# Minibinder design against a molybdopterin synthase sulfur carrier subunit

The target was the molybdopterin synthase sulfur carrier subunit from Asticcacaulis.

Target sequence: MIRVLFFGKISDLIGQREITVPHEAGLTLHRLRDTVFSDLMAAQALKPSDIHMSVNQTKAREDIALNDIDEVAFFSVFSGG

Starting binder: SKAREARIEARYARMTNEERIAAMARLLPLLERAKDDDEAIRLLTRLHRLMILIEKSGDEEAERRAARYVKKGERLLSKRGLGEQ

Nothing was tested at the bench, so all structures and effects on binding are a model's predictions.

## 1. Position 48

H to M at position 48 left predicted binding about the same, so the starting design remained the reference. In binder helix 3, H48 lay against target F7. Methionine, flexible and nonpolar, kept that contact and also reached target R17, to no evident benefit.

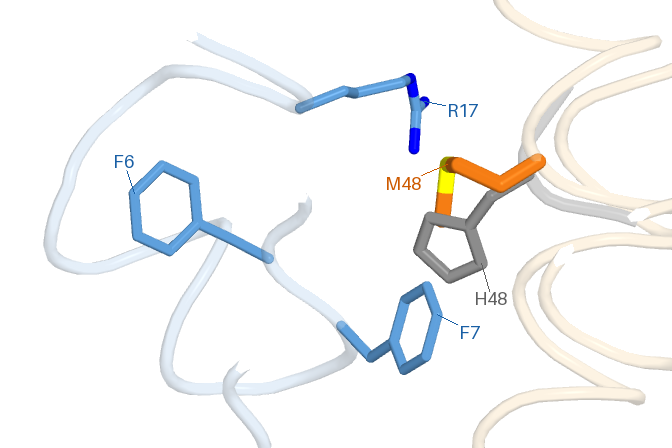
H to M at position 48 beside target F6, F7 and R17, with the old side chain gray, the new one orange and target residues blue. In every panel, a dashed line is a polar contact in that particular model; the description keeps to bonds found in a majority of the models.

## 2. Positions 2, 38, 42 and 55

K to G at position 2, D to Y at 38, R to Q at 42 and E to D at 55 together gave a predicted loss. Binder D38 had touched target T58 and hydrogen-bonded to the target K59 backbone, whereas tyrosine rested against target Q57. Binder D37 also lost its salt bridge to target K59. Disruption there may have outweighed a new bridge from binder K56 to target E18, though no substitution was isolated.

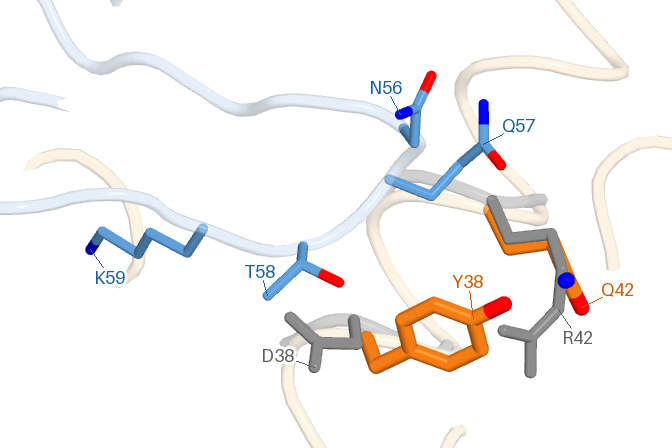
D to Y at position 38 and R to Q at 42, with target N56, Q57, T58 and K59.

## 3. Position 9

E to I at position 9 was predicted to destabilize the complex. Binder E9, in helix 1, had formed a salt bridge with target R3, while isoleucine made no lasting contact. The missing negative charge probably mattered, especially with the positive binder R49 now against target R3.

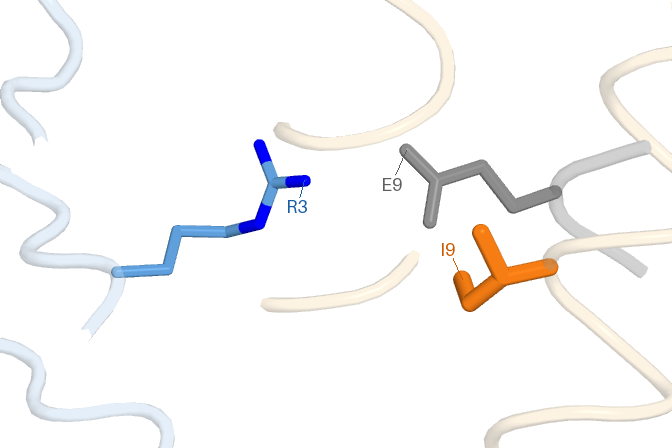
E to I at position 9, with target R3.

## 4. Position 49

With R to S at position 49, the variant was expected to be a much weaker binder. Binder R49, in helix 3, had formed a salt bridge with target E71. Short, neutral serine only grazed target R3. The bridge was apparently worth more than any relief from repulsion between the two arginines.

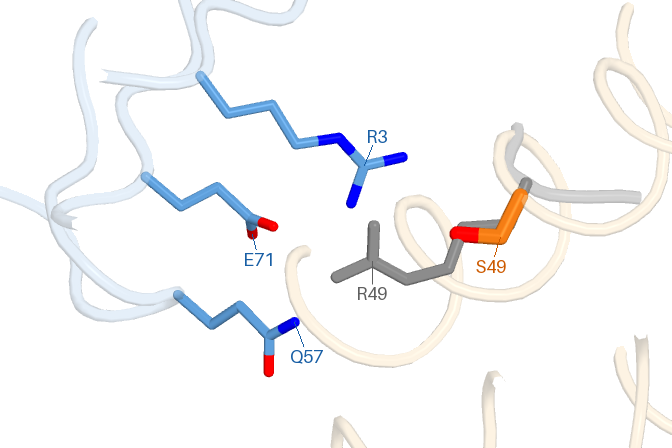
R to S at position 49, with target R3, Q57 and E71.

## 5. Position 2

K to I at position 2 made no appreciable difference to predicted binding. Binder K2, at the start of helix 1, had only brushed target N56 and I69. Isoleucine settled against target N56, but this peripheral contact seemed to add little.

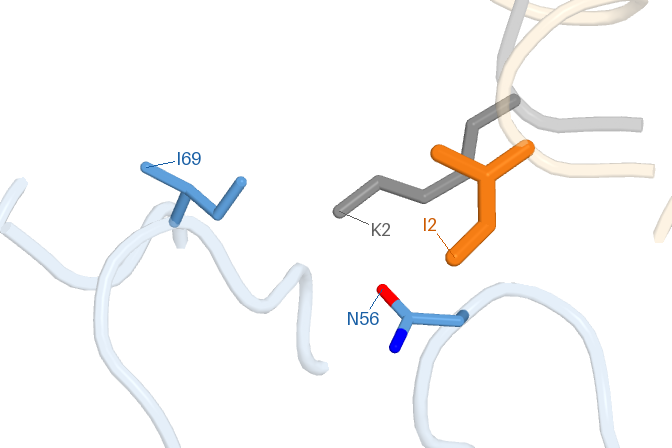
K to I at position 2, with target N56 and I69.

## 6. Position 41

I to V at position 41 brought a predicted loss. From helix 3, binder I41 had nestled among target S54, Q57, K59 and F75. Valine, one carbon smaller, reached only target Q57 and F75, suggesting that it underfilled the site.

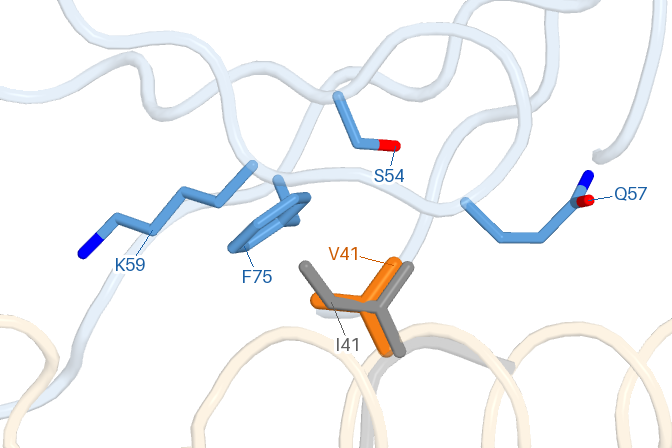
I to V at position 41, with target S54, Q57, K59 and F75.

## 7. Position 38

D to N at position 38 was predicted to be neutral. Similar in shape to aspartate, asparagine preserved the helix 3 contact with target T58 and the hydrogen bond to the target K59 backbone. Geometry therefore seemed more important here than charge.

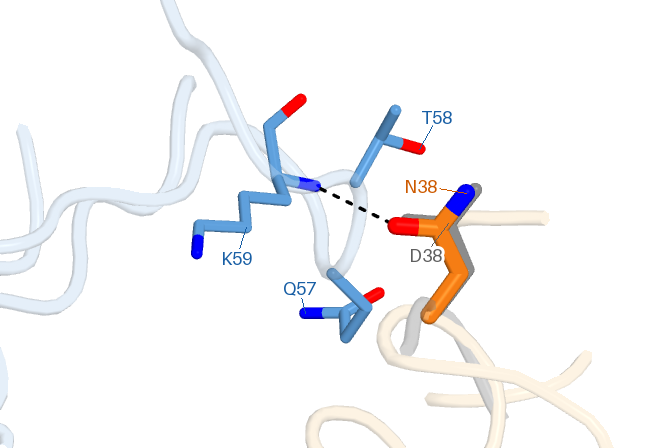
D to N at position 38, with target Q57, T58 and K59.

## 8. Position 77

After L to R at position 77, expected binding was essentially unchanged. Binder L77, in helix 4, had leaned on target F75, and arginine found no consistent partner. That hydrophobic contact appeared dispensable.

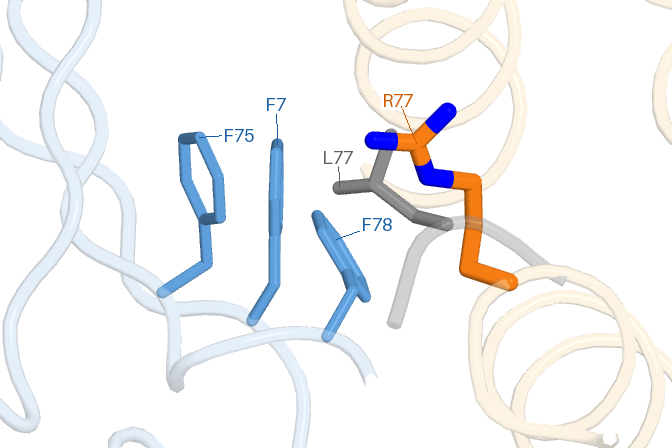
L to R at position 77, with target F7, F75 and F78.

## 9. Position 2

K to R at position 2 produced neither a predicted gain nor a loss. Arginine lay against target N56 and I69, which lysine had only skimmed, and formed a salt bridge with target D70. Exposed salt bridges compete with water, which may explain the lack of benefit.

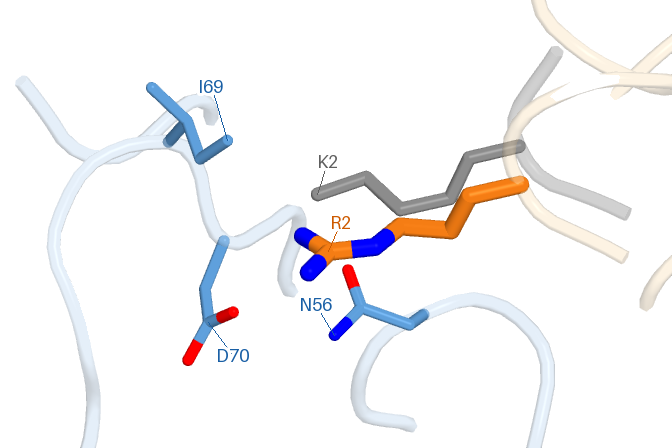
K to R at position 2, with target N56, I69 and D70.

## 10. Positions 2, 38, 44 and 74

K to R at position 2, D to E at 38, L to I at 44 and E to K at 74 were predicted to destabilize the complex greatly. Binder K74, in helix 4, lost glutamate's hydrogen bond to the target G8 backbone and paired with target D12, which binder K71 released. The longer binder E38 lost the bond to the target K59 backbone, while binder I44 still met target F7. The position 2 substitution had been harmless alone, making the lost hydrogen bonds plausible but unproven causes.

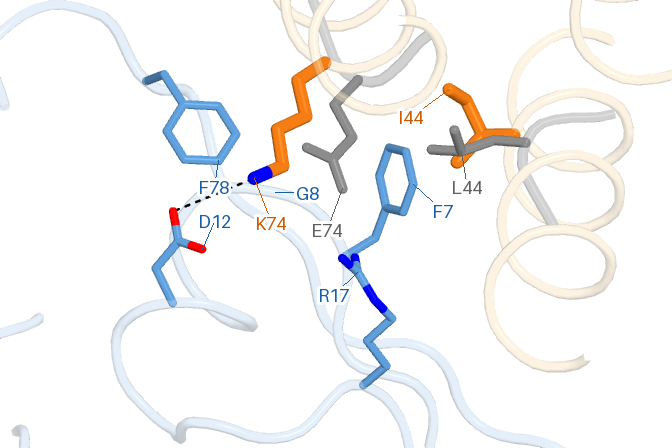
E to K at position 74 and L to I at 44, with target F7, G8, D12, R17 and F78.

## 11. Positions 9, 41, 48 and 52

E to W at position 9, I to W at 41, H to W at 48 and I to H at 52 gave a large predicted loss. The variant could not be placed reliably on the target, so its contacts were unknown. Bulky tryptophans may have crowded the sites at target F7 and F75, and the acidic partner of target R3 was gone.

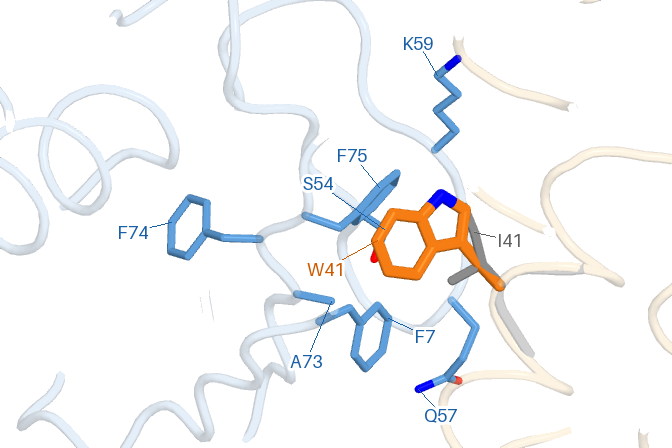
I to W at position 41, overlaid on the reference pose, with target F7, S54, Q57, K59, A73, F74 and F75.

## 12. Position 49

R to A at position 49 was expected to make a weaker binder. Like serine, alanine could not replace the salt bridge to target E71. Binder H48 gained contacts with target L5 and R17, which perhaps made this loss milder than serine's.

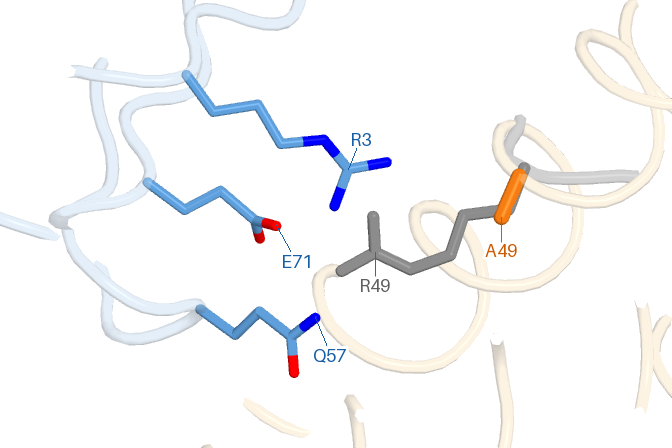
R to A at position 49, with target R3, Q57 and E71.

## 13. Position 78

S to Y at position 78 left the predicted stability of the complex much as it was. Binder S78, in helix 4, had lightly touched the target loop of S76, V77 and F78. Tyrosine spread across that loop and target G8, and hydrogen-bonded to the target K9 backbone. These contacts did not explain the flat result.

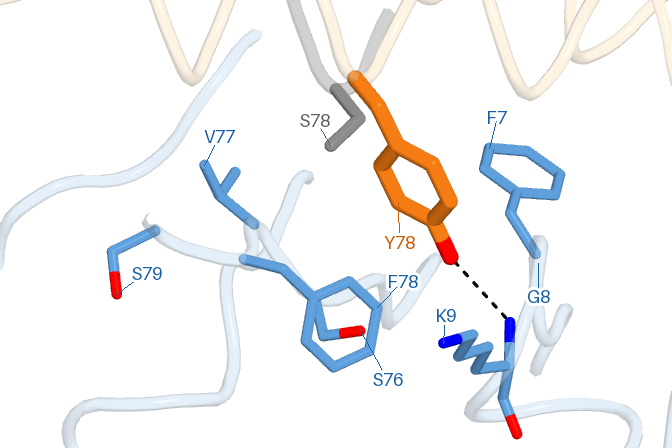
S to Y at position 78, with target F7, G8, K9, S76, V77, F78 and S79.

## 14. Positions 41, 42, 44 and 82

A large predicted loss followed I to M at position 41, R to Q at 42, L to Q at 44 and L to A at 82. Binder M41 touched target F7 and F75 but gave up target S54, Q57 and K59. Binder Q44 put a polar amide against target F7, and binder A82 lost leucine's contact with target V77. Poorer hydrophobic fit was a likely cause, though the blame could not be divided.

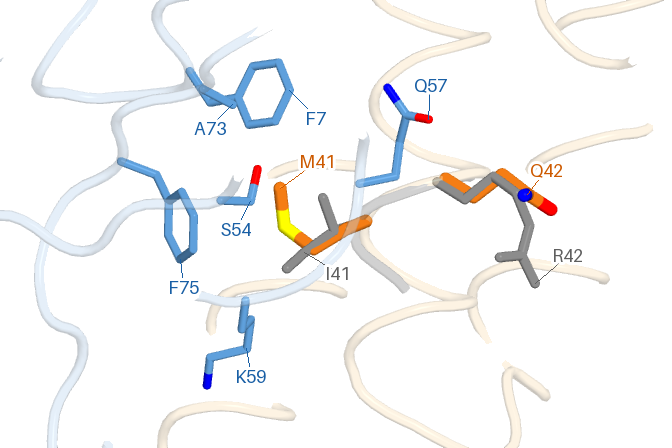
I to M at position 41 and R to Q at 42, with target F7, S54, Q57, K59, A73 and F75.

## 15. Position 45

T to N at position 45 was predicted to destabilize the complex severely. Binder T45, in helix 3, had sat in light contact with target L5, F7, Q57 and E71. Asparagine pressed against target F7 and Q57. Its larger, more polar side chain may have been costly to bury beside an aromatic ring.

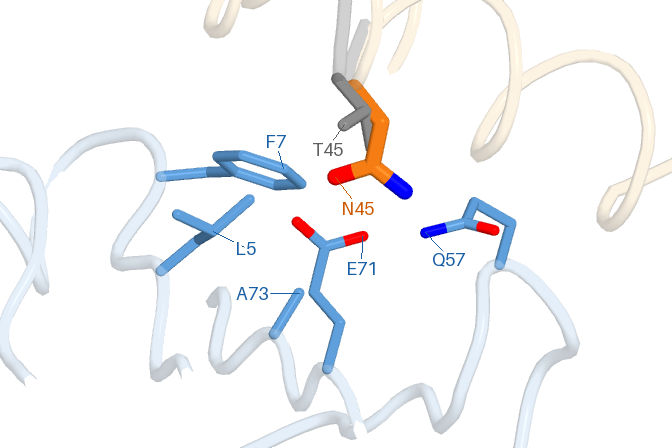
T to N at position 45, with target L5, F7, Q57, E71 and A73.

## 16. Position 70

V to Y at position 70 gave a predicted gain and became the reference. Binder V70, in helix 4, had scarcely reached target R17, whereas tyrosine lay against it. Aromatic rings pair well with arginine, which may account for the gain. Binder H48 also picked up target L5 and R17 and a hydrogen bond to target E18, which binder I52 no longer touched.

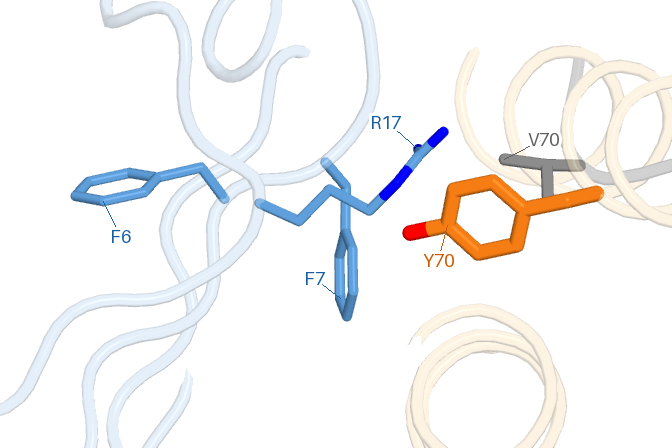
V to Y at position 70, with target F6, F7 and R17.

## 17. Positions 33, 52, 78 and 79

Adding R to K at position 33, I to M at 52, S to A at 78 and K to S at 79 was expected to make a stronger binder, and all were carried into the reference. Binder S78 had hydrogen-bonded to the target F78 backbone. Alanine made a backbone-to-backbone bond instead and, with binder S79, lay against target F78. Binder position 52 stayed on target R17, and position 33 remained out of contact. Small side chains may have let helix 4 approach the target loop, although no substitution could be credited alone.

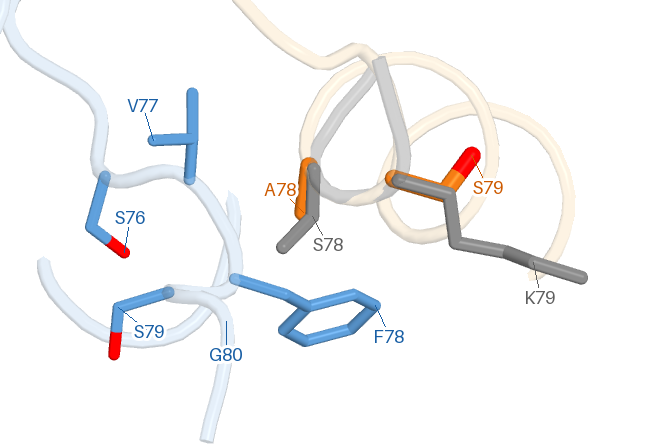
S to A at position 78 and K to S at 79, with target S76, V77, F78, S79 and G80.

## 18. Positions 2, 38, 77 and 85

K to E at position 2, D to S at 38, L to Y at 77 and Q to N at 85 led to a predicted loss and were not kept. In this reference, binder K2 formed a salt bridge with target D70; glutamate hydrogen-bonded to target N56 instead. Binder S38 lost the bond to the target K59 backbone. Binder Y77 still met target F75, but binder A78 detached from target F78. Any of these lost contacts could have contributed.

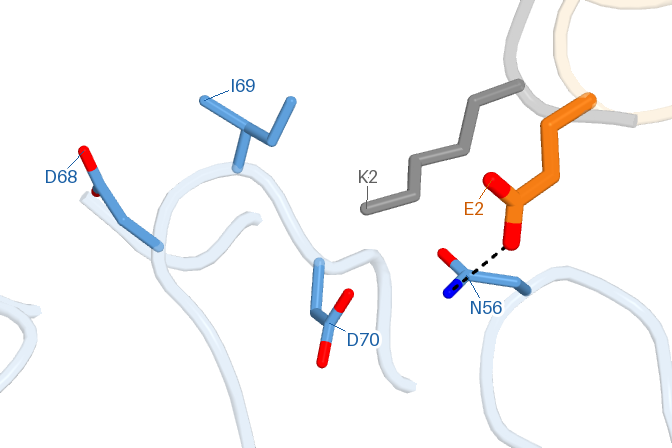
K to E at position 2, with target N56, D68, I69 and D70.

## The resulting design

Variant 17, which included the tyrosine from variant 16, was the best overall. It was expected to be a much stronger binder than the start, and its interface was modelled with confidence.

Final binder: SKAREARIEARYARMTNEERIAAMARLLPLLEKAKDDDEAIRLLTRLHRLMMLIEKSGDEEAERRAARYYKKGERLLASRGLGEQ

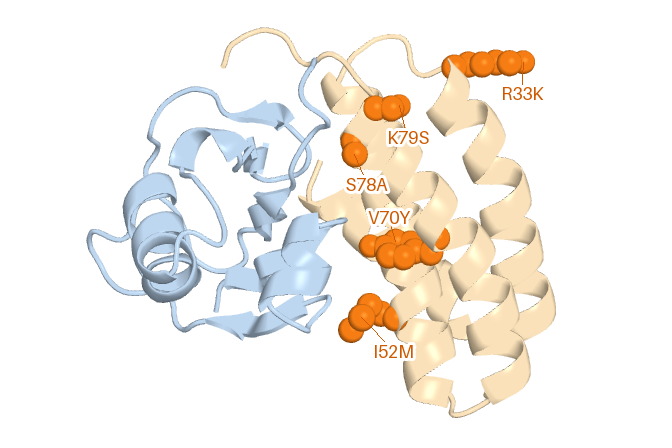
The final complex, with the target pale blue, the binder pale orange and side chains differing from the start as orange spheres.

## What the predictions favored

Binder helix 3 carried most of the interface. The predictions favored isoleucine at position 41 to fill the site beside target F75, threonine over asparagine at 45, and arginine at 49 for target E71. In helix 1, they favored glutamate at 9 for target R3. In helix 4, they favored tyrosine at 70 against target R17.

Less certain preferences, drawn from combined substitutions, were a hydrophobic residue at binder position 44 against target F7, aspartate or asparagine at 38 for the target K59 backbone, glutamate at 74 for the target G8 backbone, and small residues at 78 and 79 beside target F78.

The predictions argued against removing the charges at binder positions 9 and 49, shrinking I41 or loading the interface with several tryptophans. Extra contacts alone, as at binder positions 2 and 78, did not guarantee a predicted gain.